The target is an Fe2OG dioxygenase domain-containing protein from Bdelloidea.

Target sequence: MEELNFEHTAITMYGKPVSLPRLQSWFAEEGLVVKELFQKQKQHVWTAPMLKLKAQLENQLDVKFDYCLVNLYRDGNDHINFHADNEAKDIIASMTLGATRRFVIRHLSCFGKVLTRKRKPLTTPDKKEYEFSLTNGSLIVMLGDMQQYWKHSVPKEKMVKDPRINLTFRTMQDK

Starting nanobody, numbered sequentially along the chain: DVQLQASGGGSVQAGGSLRLSCVASQNIEDLILMGWYRQVPGSQRERVALINRISTYYAGSVEGRFTISRDNAKNSIYLQMNNLKPEDSAVYYCRALDYETYWGQGTQVTVSS

Predicted structure:
Amino acid sequence: MEELNFEHTAITMYGKPVSLPRLQSWFAEEGLVVKELFQKQKQHVWTAPMLKLKAQLENQLDVKFDYCLVNLYRDGNDHINFHADNEAKDIIASMTLGATRRFVIRHLSCFGKVLTRKRKPLTTPDKKEYEFSLTNGSLIVMLGDMQQYWKHSVPKEKMVKDPRINLTFRTMQDK
Amino acid sequence: DVQLQASGGGSVQAGGSLRLSCVASQNIEDLILMGWYRQVPGSQRERVALINRISTYYAGSVEGRFTISRDNAKNSIYLQMNNLKPEDSAVYYCRALDYETYWGQGTQVTVSS
């Protein structure tokens, strides 16, 4: 836990700082230059346990990950609204540690979109929503086209009292 | 233990089409992903296309020509291969990932000029 070095990330809305409803940390190879969005957070060098997990996932998925974004949900009041990981390329591997949390995925058409994120016409699927219960040690993989068509969220769950850590291994888009 | 049965290989002229099928011995919705790989003798097995419940991946060399799909009722995935080129000739393998990796028997695809 201590080796993850969580930070309370703030963003600016209408000229005022707003704290995100979760804590974050991110890890990469020493000297890796990441896009400007992540330059506001302190980069940390991989820990030995993270390198072991990274190597396992890379072998299973035939991919080389560049960095890992780590989110700490301290309890069920911490959350993340629907979003896409537009800065990530190809395959994203997301590992859950700790408390079970809901993970909800909705098609862009649920938000009134008629174009994909690459401005192509959006075809609406029959099933527009998926929900998973992400338990300790579970792995969810988001493949290359996910961020073009879908948004995902970890909703508030008031009854959850224990922390959840999410390790999200990614590749750089402009590599 | 997941058993995978691949089929649909064959010989075709350049520009032609083939459809590969892979049937899993269990409910494919429980798997982390499935996909197709291919291998030419003397080379490493390469990733062609992957699919899970929500998303797909394609290698750049096949994007726009190949389409992966799944049928949960038949516990099957498919690879529709259009506009085939001689460089697509390979043994194609179906893969499933859970806590472990499972491979099907290969099916030969041969594309002649």

All structures and binding outcomes described here are computed, and none has been measured.

## Trial 1

Asn52Ala + Ile54Asn, in the binder's CDR2, is strongly disfavored by the calculation. In the starting template, Asn52 hydrogen-bonds to the backbone of target Val141, and Ile54 lies against target Ile105, Tyr130, Met146 and Trp150. The variant has no reliable docked position. Removing a hydrogen-bonding amide and putting a polar group on a hydrophobic patch could each be responsible.

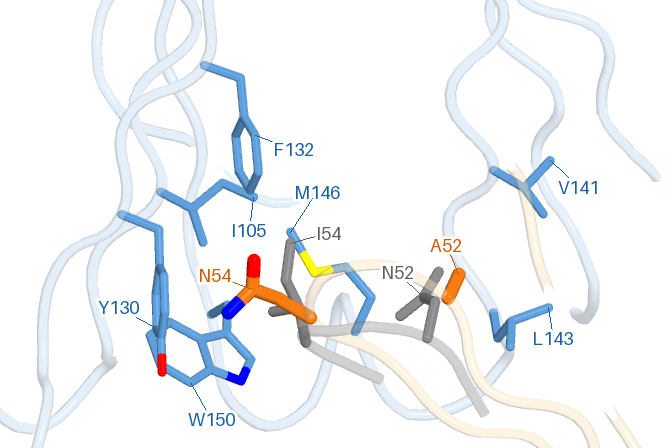
Asn52Ala + Ile54Asn near target Ile105, Tyr130, Val141 and Trp150, with old side chains gray, new ones orange and target residues blue. Only one of the repeated predictions is pictured each time, with dashes for its possible hydrogen bonds; some don't hold up in repeat predictions, and the text doesn't count them.

## Trial 2

With Thr56Ile + Tyr57Thr in CDR2, predicted affinity rises. Ile56 gives up threonine's side-chain hydrogen bond to target Asp145 but keeps the backbone bonds to Gly144 and Asp145. Thr57 touches target Leu143, as tyrosine did, and adds contact with Ile91 and a hydrogen bond to the Gly144 backbone. The smaller residue may fit these loops more closely, although neither change is tested alone. Both enter the template.

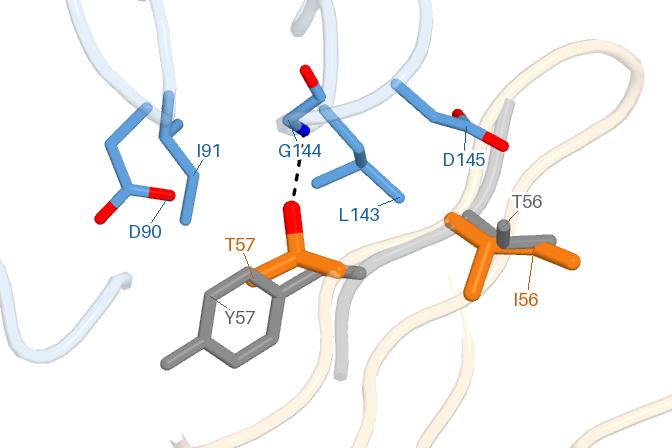
Thr56Ile + Tyr57Thr beside target Ile91, Leu143, Gly144 and Asp145.

## Trial 3

Thr101Ile, in CDR3, scores above the template and is carried forward. Threonine only grazes the target's helical Gln60 in this template, whereas isoleucine rests against it, probably helped by its larger nonpolar surface. Binder Tyr99 gains a backbone hydrogen bond to Gln60 as Arg95 loses a bond to that residue. Binder Ile54 picks up target Phe132, while losing Met146 and a backbone bond to Trp150.

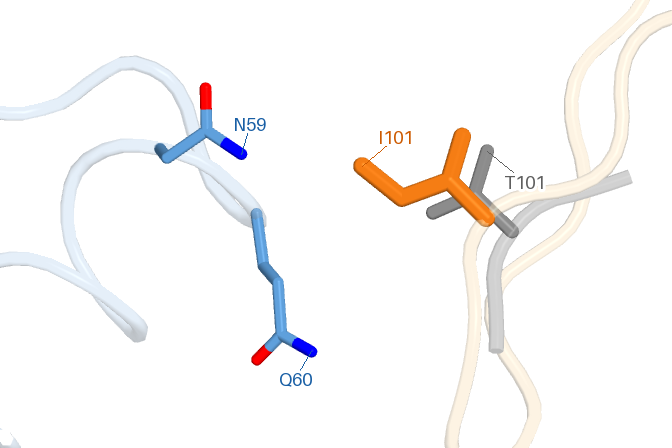
Thr101Ile next to target Asn59 and Gln60.

## Trial 4

Ser55Gly, in CDR2, leaves predicted affinity about level, and the template keeps serine. Ser55 hydrogen-bonds to the backbone of target Leu143 and contacts Leu143 and Met146; glycine merely brushes Leu143 and Asp145. Binder Ile56 also loses its backbone bond to target Gly144. These interactions therefore appear to contribute little on balance.

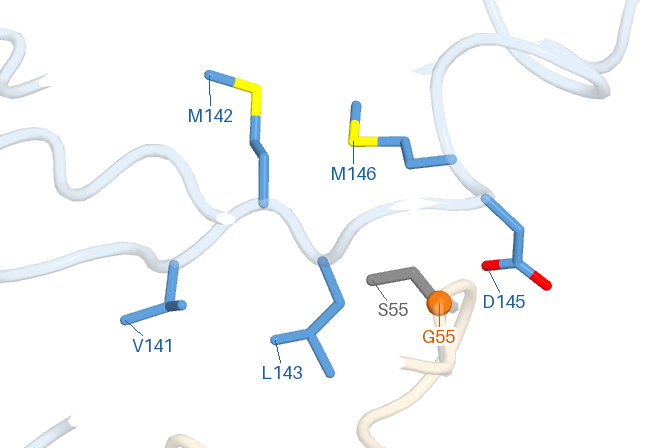
Ser55Gly with target Leu143, Asp145 and Met146.

## Trial 5

The modelled interaction gets stronger with Leu50Phe + Arg53Glu in CDR2, and both join the template. Leu50 reaches only target Leu143, while the phenyl ring spans Leu61, Ile91 and Leu143. Position 53 shifts its contact from target Phe132 to Tyr130. Binder framework residues Tyr37 and Arg47 lose their hydrogen bonds to target Asp62, and Arg47 also its bond to Leu61. Broader hydrophobic coverage plausibly outweighs those losses, though the glutamate may contribute too.

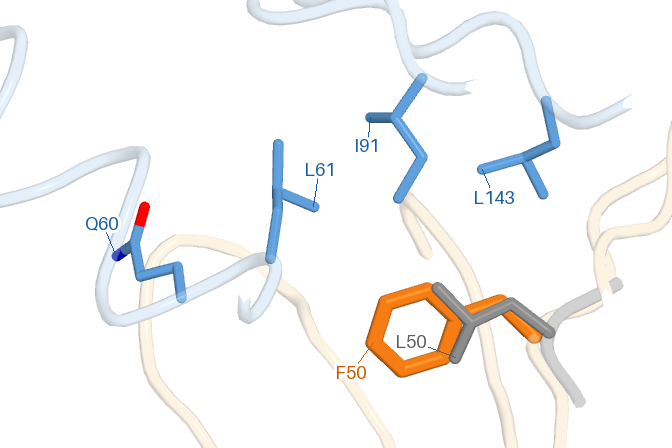
Leu50Phe among target Leu61, Ile91 and Leu143.

## Trial 6

Ile101Tyr, in CDR3, is predicted to bind far worse, so isoleucine stays. Tyrosine preserves the contact with target Gln60 and even adds a hydrogen bond to its backbone. The contacts do not explain the drop, although a bulky ring may be hard to accommodate beside this helix.

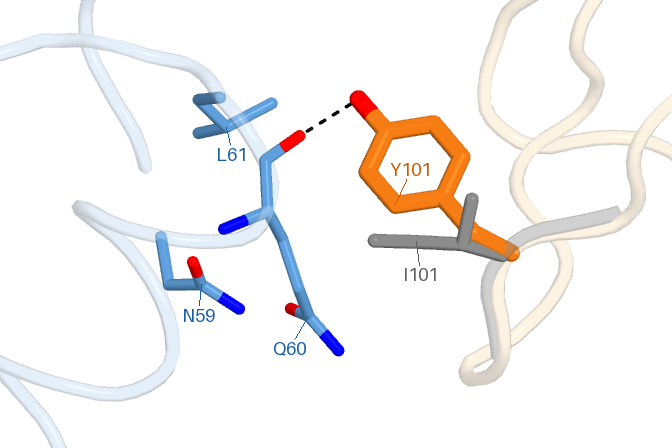
Ile101Tyr beside target Asn59, Gln60 and Leu61.

## Trial 7

The calculation finds little difference between the template and Phe50Tyr + Ile54Met in CDR2, and the pair is not adopted. Tyr50 retains phenylalanine's partners and adds a hydrogen bond to the backbone of target Leu61. Met54 covers target Ile105, Tyr130, Phe132 and Trp150, as isoleucine does, and also reaches Met146. Binder Tyr37 and Arg47 regain bonds to target Asp62. Preserving an aromatic ring and a sizeable hydrophobic chain seems sufficient, with no net benefit from the extra contacts.

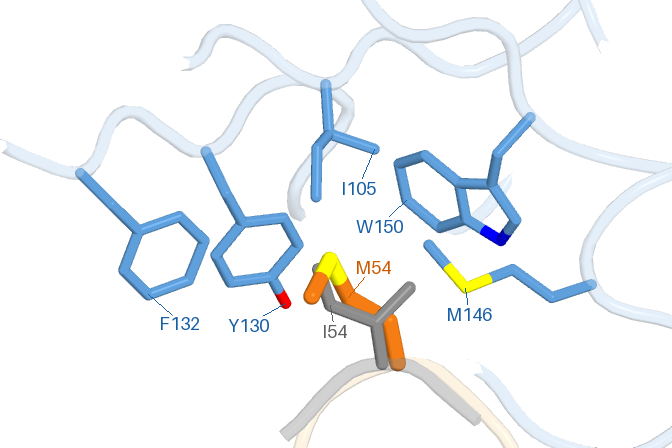
Ile54Met against target Ile105, Tyr130, Phe132, Met146 and Trp150.

## Trial 8

Thr57Val, in CDR2, scores about the same as the template, which is left unchanged. By this stage Thr57 hydrogen-bonds to target Asp90 and touches Ile91 and Leu143. Valine, similar in shape but lacking the hydroxyl, lies against Leu143 and Gly144 instead. A compact side chain may matter more here than the hydrogen bond.

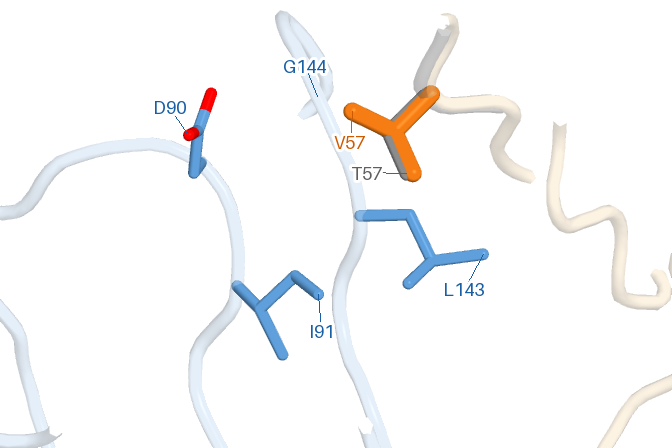
Thr57Val near target Asp90, Ile91, Leu143 and Gly144.

## Trial 9

Predicted affinity falls sharply with Leu97Arg + Tyr99Thr in CDR3, and neither is kept. Arg97 maintains leucine's contact with target Gln60 and adds a hydrogen bond. Tyr99, however, rests on target Leu139 and bonds to both its backbone and Gln60, whereas Thr99 makes no lasting contact. Binder Ile32 also comes away from target Leu139 and Val141, and a new salt bridge from binder Arg47 to target Asp90 does not compensate. Loss of the tyrosine is a likely cause, but arginine may share the cost.

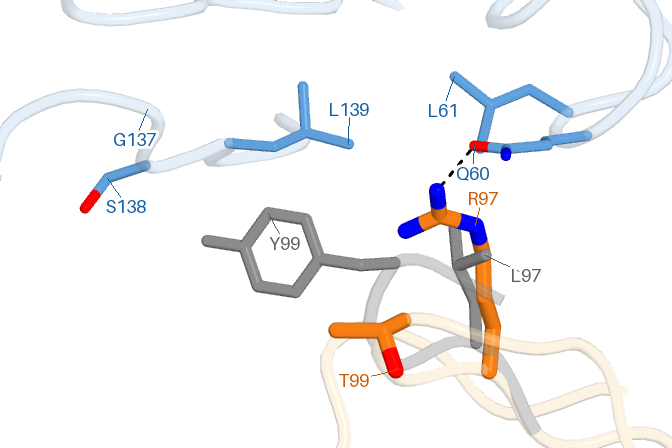
Leu97Arg + Tyr99Thr with target Gln60, Leu61 and Leu139.

## Trial 10

Phe50Leu + Glu53Leu, in CDR2, scores below the template and is set aside. Leu50 keeps target Leu143 but no longer reaches Leu61 or Ile91. Leu53 adds target Phe132 to glutamate's contact with Tyr130, while binder Ile54 loses Phe132. The framework hydrogen bonds to target Leu61 and Asp62 return, yet apparently cannot replace the ring's coverage. The change at position 53 may also play a part.

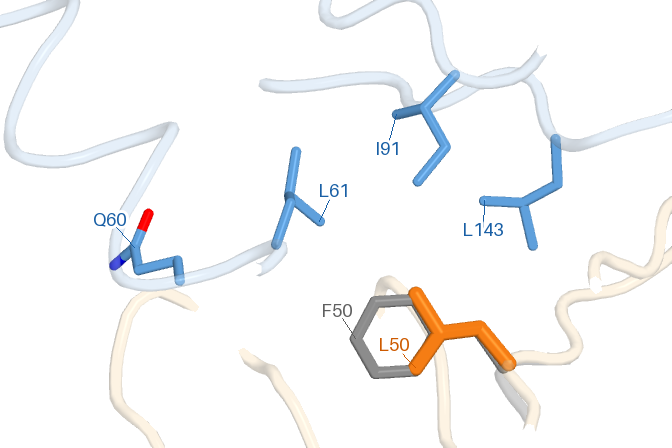
Phe50Leu facing target Leu61, Ile91 and Leu143.

## Trial 11

Phe50Leu + Ser55Asp, in CDR2, weakens the modelled interaction, so the template stands. Leu50 again contacts only target Leu143. Asp55 keeps serine's interactions and adds a hydrogen bond to the backbone of target Met146, but it also lies against the like-charged Asp145. Binder Thr57 loses its bond to target Asp90. The missing ring is shared with the previous trial and is a reasonable suspect, possibly along with charge repulsion.

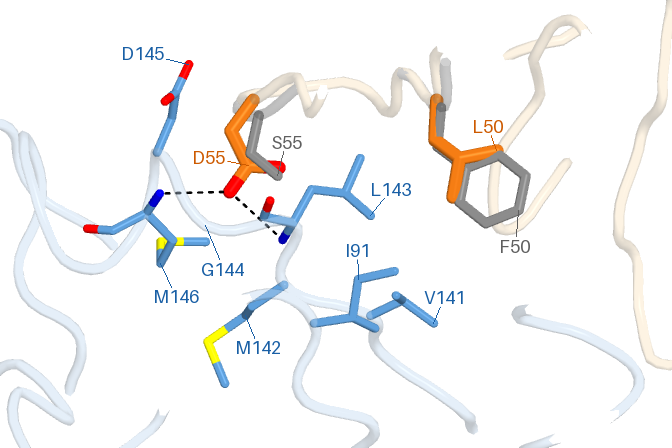
Phe50Leu + Ser55Asp with target Ile91, Leu143, Asp145 and Met146.

## Trial 12

Ile51Asn + Ile56Glu, in CDR2, is essentially neutral in the calculation and is not taken forward. Before and after, position 51 only skims target Leu143, and position 56 only skims Leu143, Gly144 and Asp145. Binder Glu53 loses contact with target Tyr130. Such marginal involvement probably explains why polar replacements are tolerated at both positions.

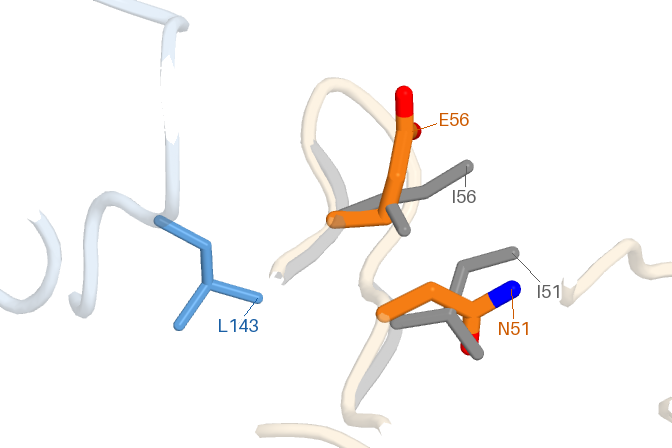
Ile51Asn + Ile56Glu near target Leu143.

## Trial 13

Leu33Trp + Ile54Val, in CDR1 and CDR2 respectively, scores far below the template and is dropped. Leu33 normally sits on the target strand at Val141, and Ile54 on the largely aromatic patch around Trp150. No dependable binding arrangement emerges for the variant. Tryptophan may crowd the strand, or valine may be too short to cover the patch.

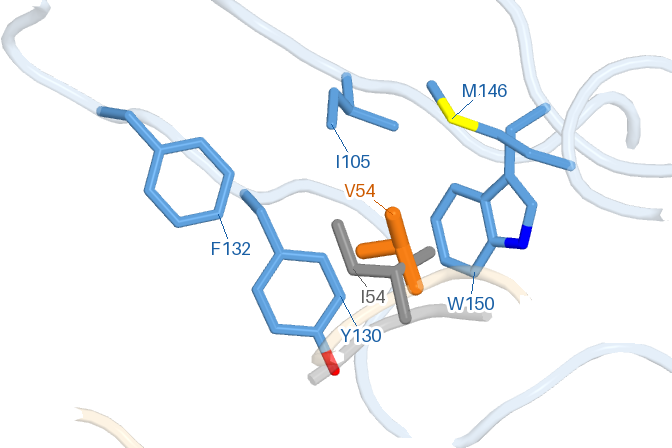
Ile54Val with target Ile105, Tyr130, Phe132 and Trp150.

## Trial 14

The calculation heavily disfavors Ile54Ser + Ile101Leu, in CDR2 and CDR3, and both isoleucines remain. They contact the target's Trp150 patch and Gln60 respectively, but the variant cannot be placed with confidence. A small polar serine would leave the hydrophobic patch poorly covered, making it the likelier cause. The differently branched leucine cannot be excluded, given the sensitivity of position 101.

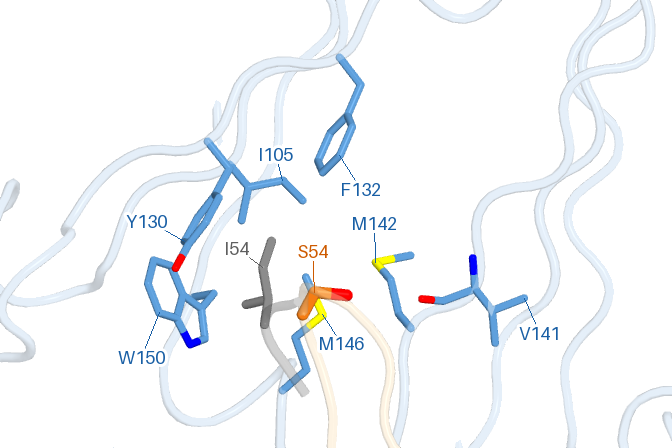
Ile54Ser, overlaid on the template's pose, near target Ile105, Tyr130, Phe132 and Trp150.

## Trial 15

Leu33Arg + Ser55Arg, in CDR1 and CDR2, is predicted to bind much worse and is discarded. The template sets Leu33 against target Val141 and Ser55 against Leu143 and Met146, while the variant's placement is too uncertain to assign contacts. Long, charged side chains probably suit these close, mostly nonpolar surroundings poorly, though their separate effects are unknown.

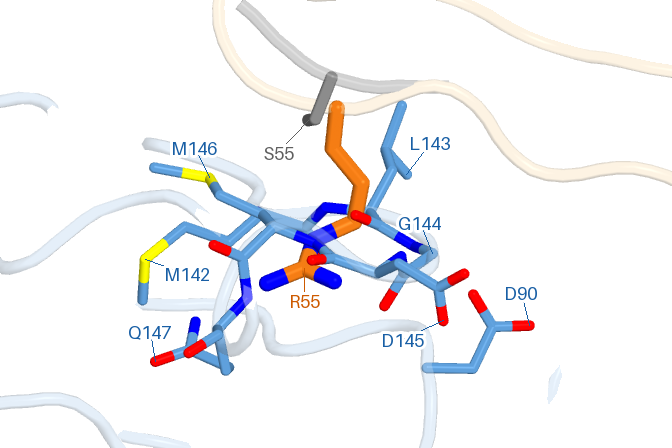
Ser55Arg, overlaid on the template's pose, beside target Leu143, Asp145 and Met146.

## Trial 16

With Phe50Ile + Ser55Asn in CDR2, predicted affinity falls, and the template is retained. Ile50, like leucine, touches target Leu143 but misses Leu61 and Ile91. Asn55 exchanges serine's bond to the Leu143 backbone for one to target Asp145, and binder Thr57 loses contact with Leu143. The framework bonds to target Leu61 and Asp62 reappear without rescuing the design. This again suggests a preference for a ring at position 50, though asparagine may contribute.

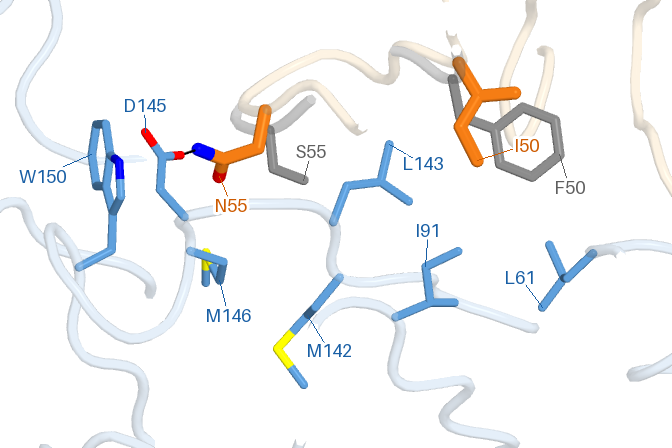
Phe50Ile + Ser55Asn with target Leu61, Ile91, Leu143 and Asp145.

## Final design and target preferences

The best design is the template reached in trial 5, carrying Leu50Phe + Arg53Glu + Thr56Ile + Tyr57Thr + Thr101Ile. It is predicted to bind far better than the starting nanobody, and its interface is modelled with confidence.

Final sequence: DVQLQASGGGSVQAGGSLRLSCVASQNIEDLILMGWYRQVPGSQRERVAFINEISITYAGSVEGRFTISRDNAKNSIYLQMNNLKPEDSAVYYCRALDYEIYWGQGTQVTVSS

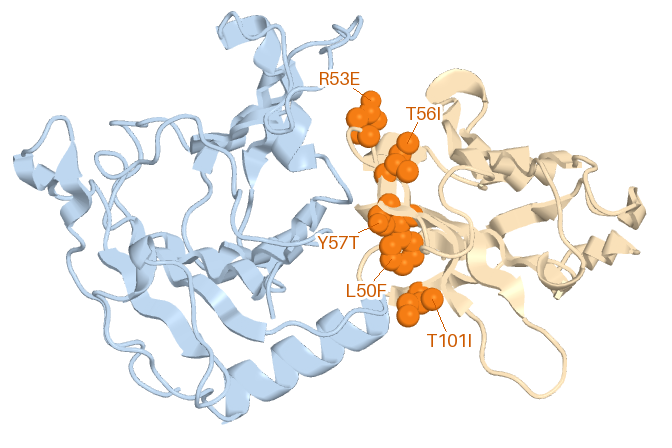
The final complex, with the target pale blue, the binder pale orange and side chains that differ from the start as orange spheres.

The predictions favor hydrophobic coverage led by CDR2, although many positions were varied only in pairs. Binder position 50 does best with an aromatic ring across target Leu61, Ile91 and Leu143. Position 54 suits isoleucine or methionine against target Ile105, Tyr130, Phe132 and Trp150. In CDR3, isoleucine is preferred at 101 beside target Gln60, and the favored design keeps Leu97 on Gln60 and Tyr99 on Leu139. It also retains Ile32, Leu33 and Asn52 along the target strand at Val141. Small residues serve at binder positions 55 (serine or glycine) and 57 (threonine or valine), while 51 and 56 tolerate polar ones.

The calculations argue against tyrosine at 101 and, less directly, against aliphatic residues at 50, short or polar residues at 54, bulky or charged residues at 33 and 55, and loss of the ring at 99. Extra hydrogen bonds, including those from the framework to target Asp62, do not reliably raise predicted affinity and appear to be a poor exchange for well-fitted nonpolar contact.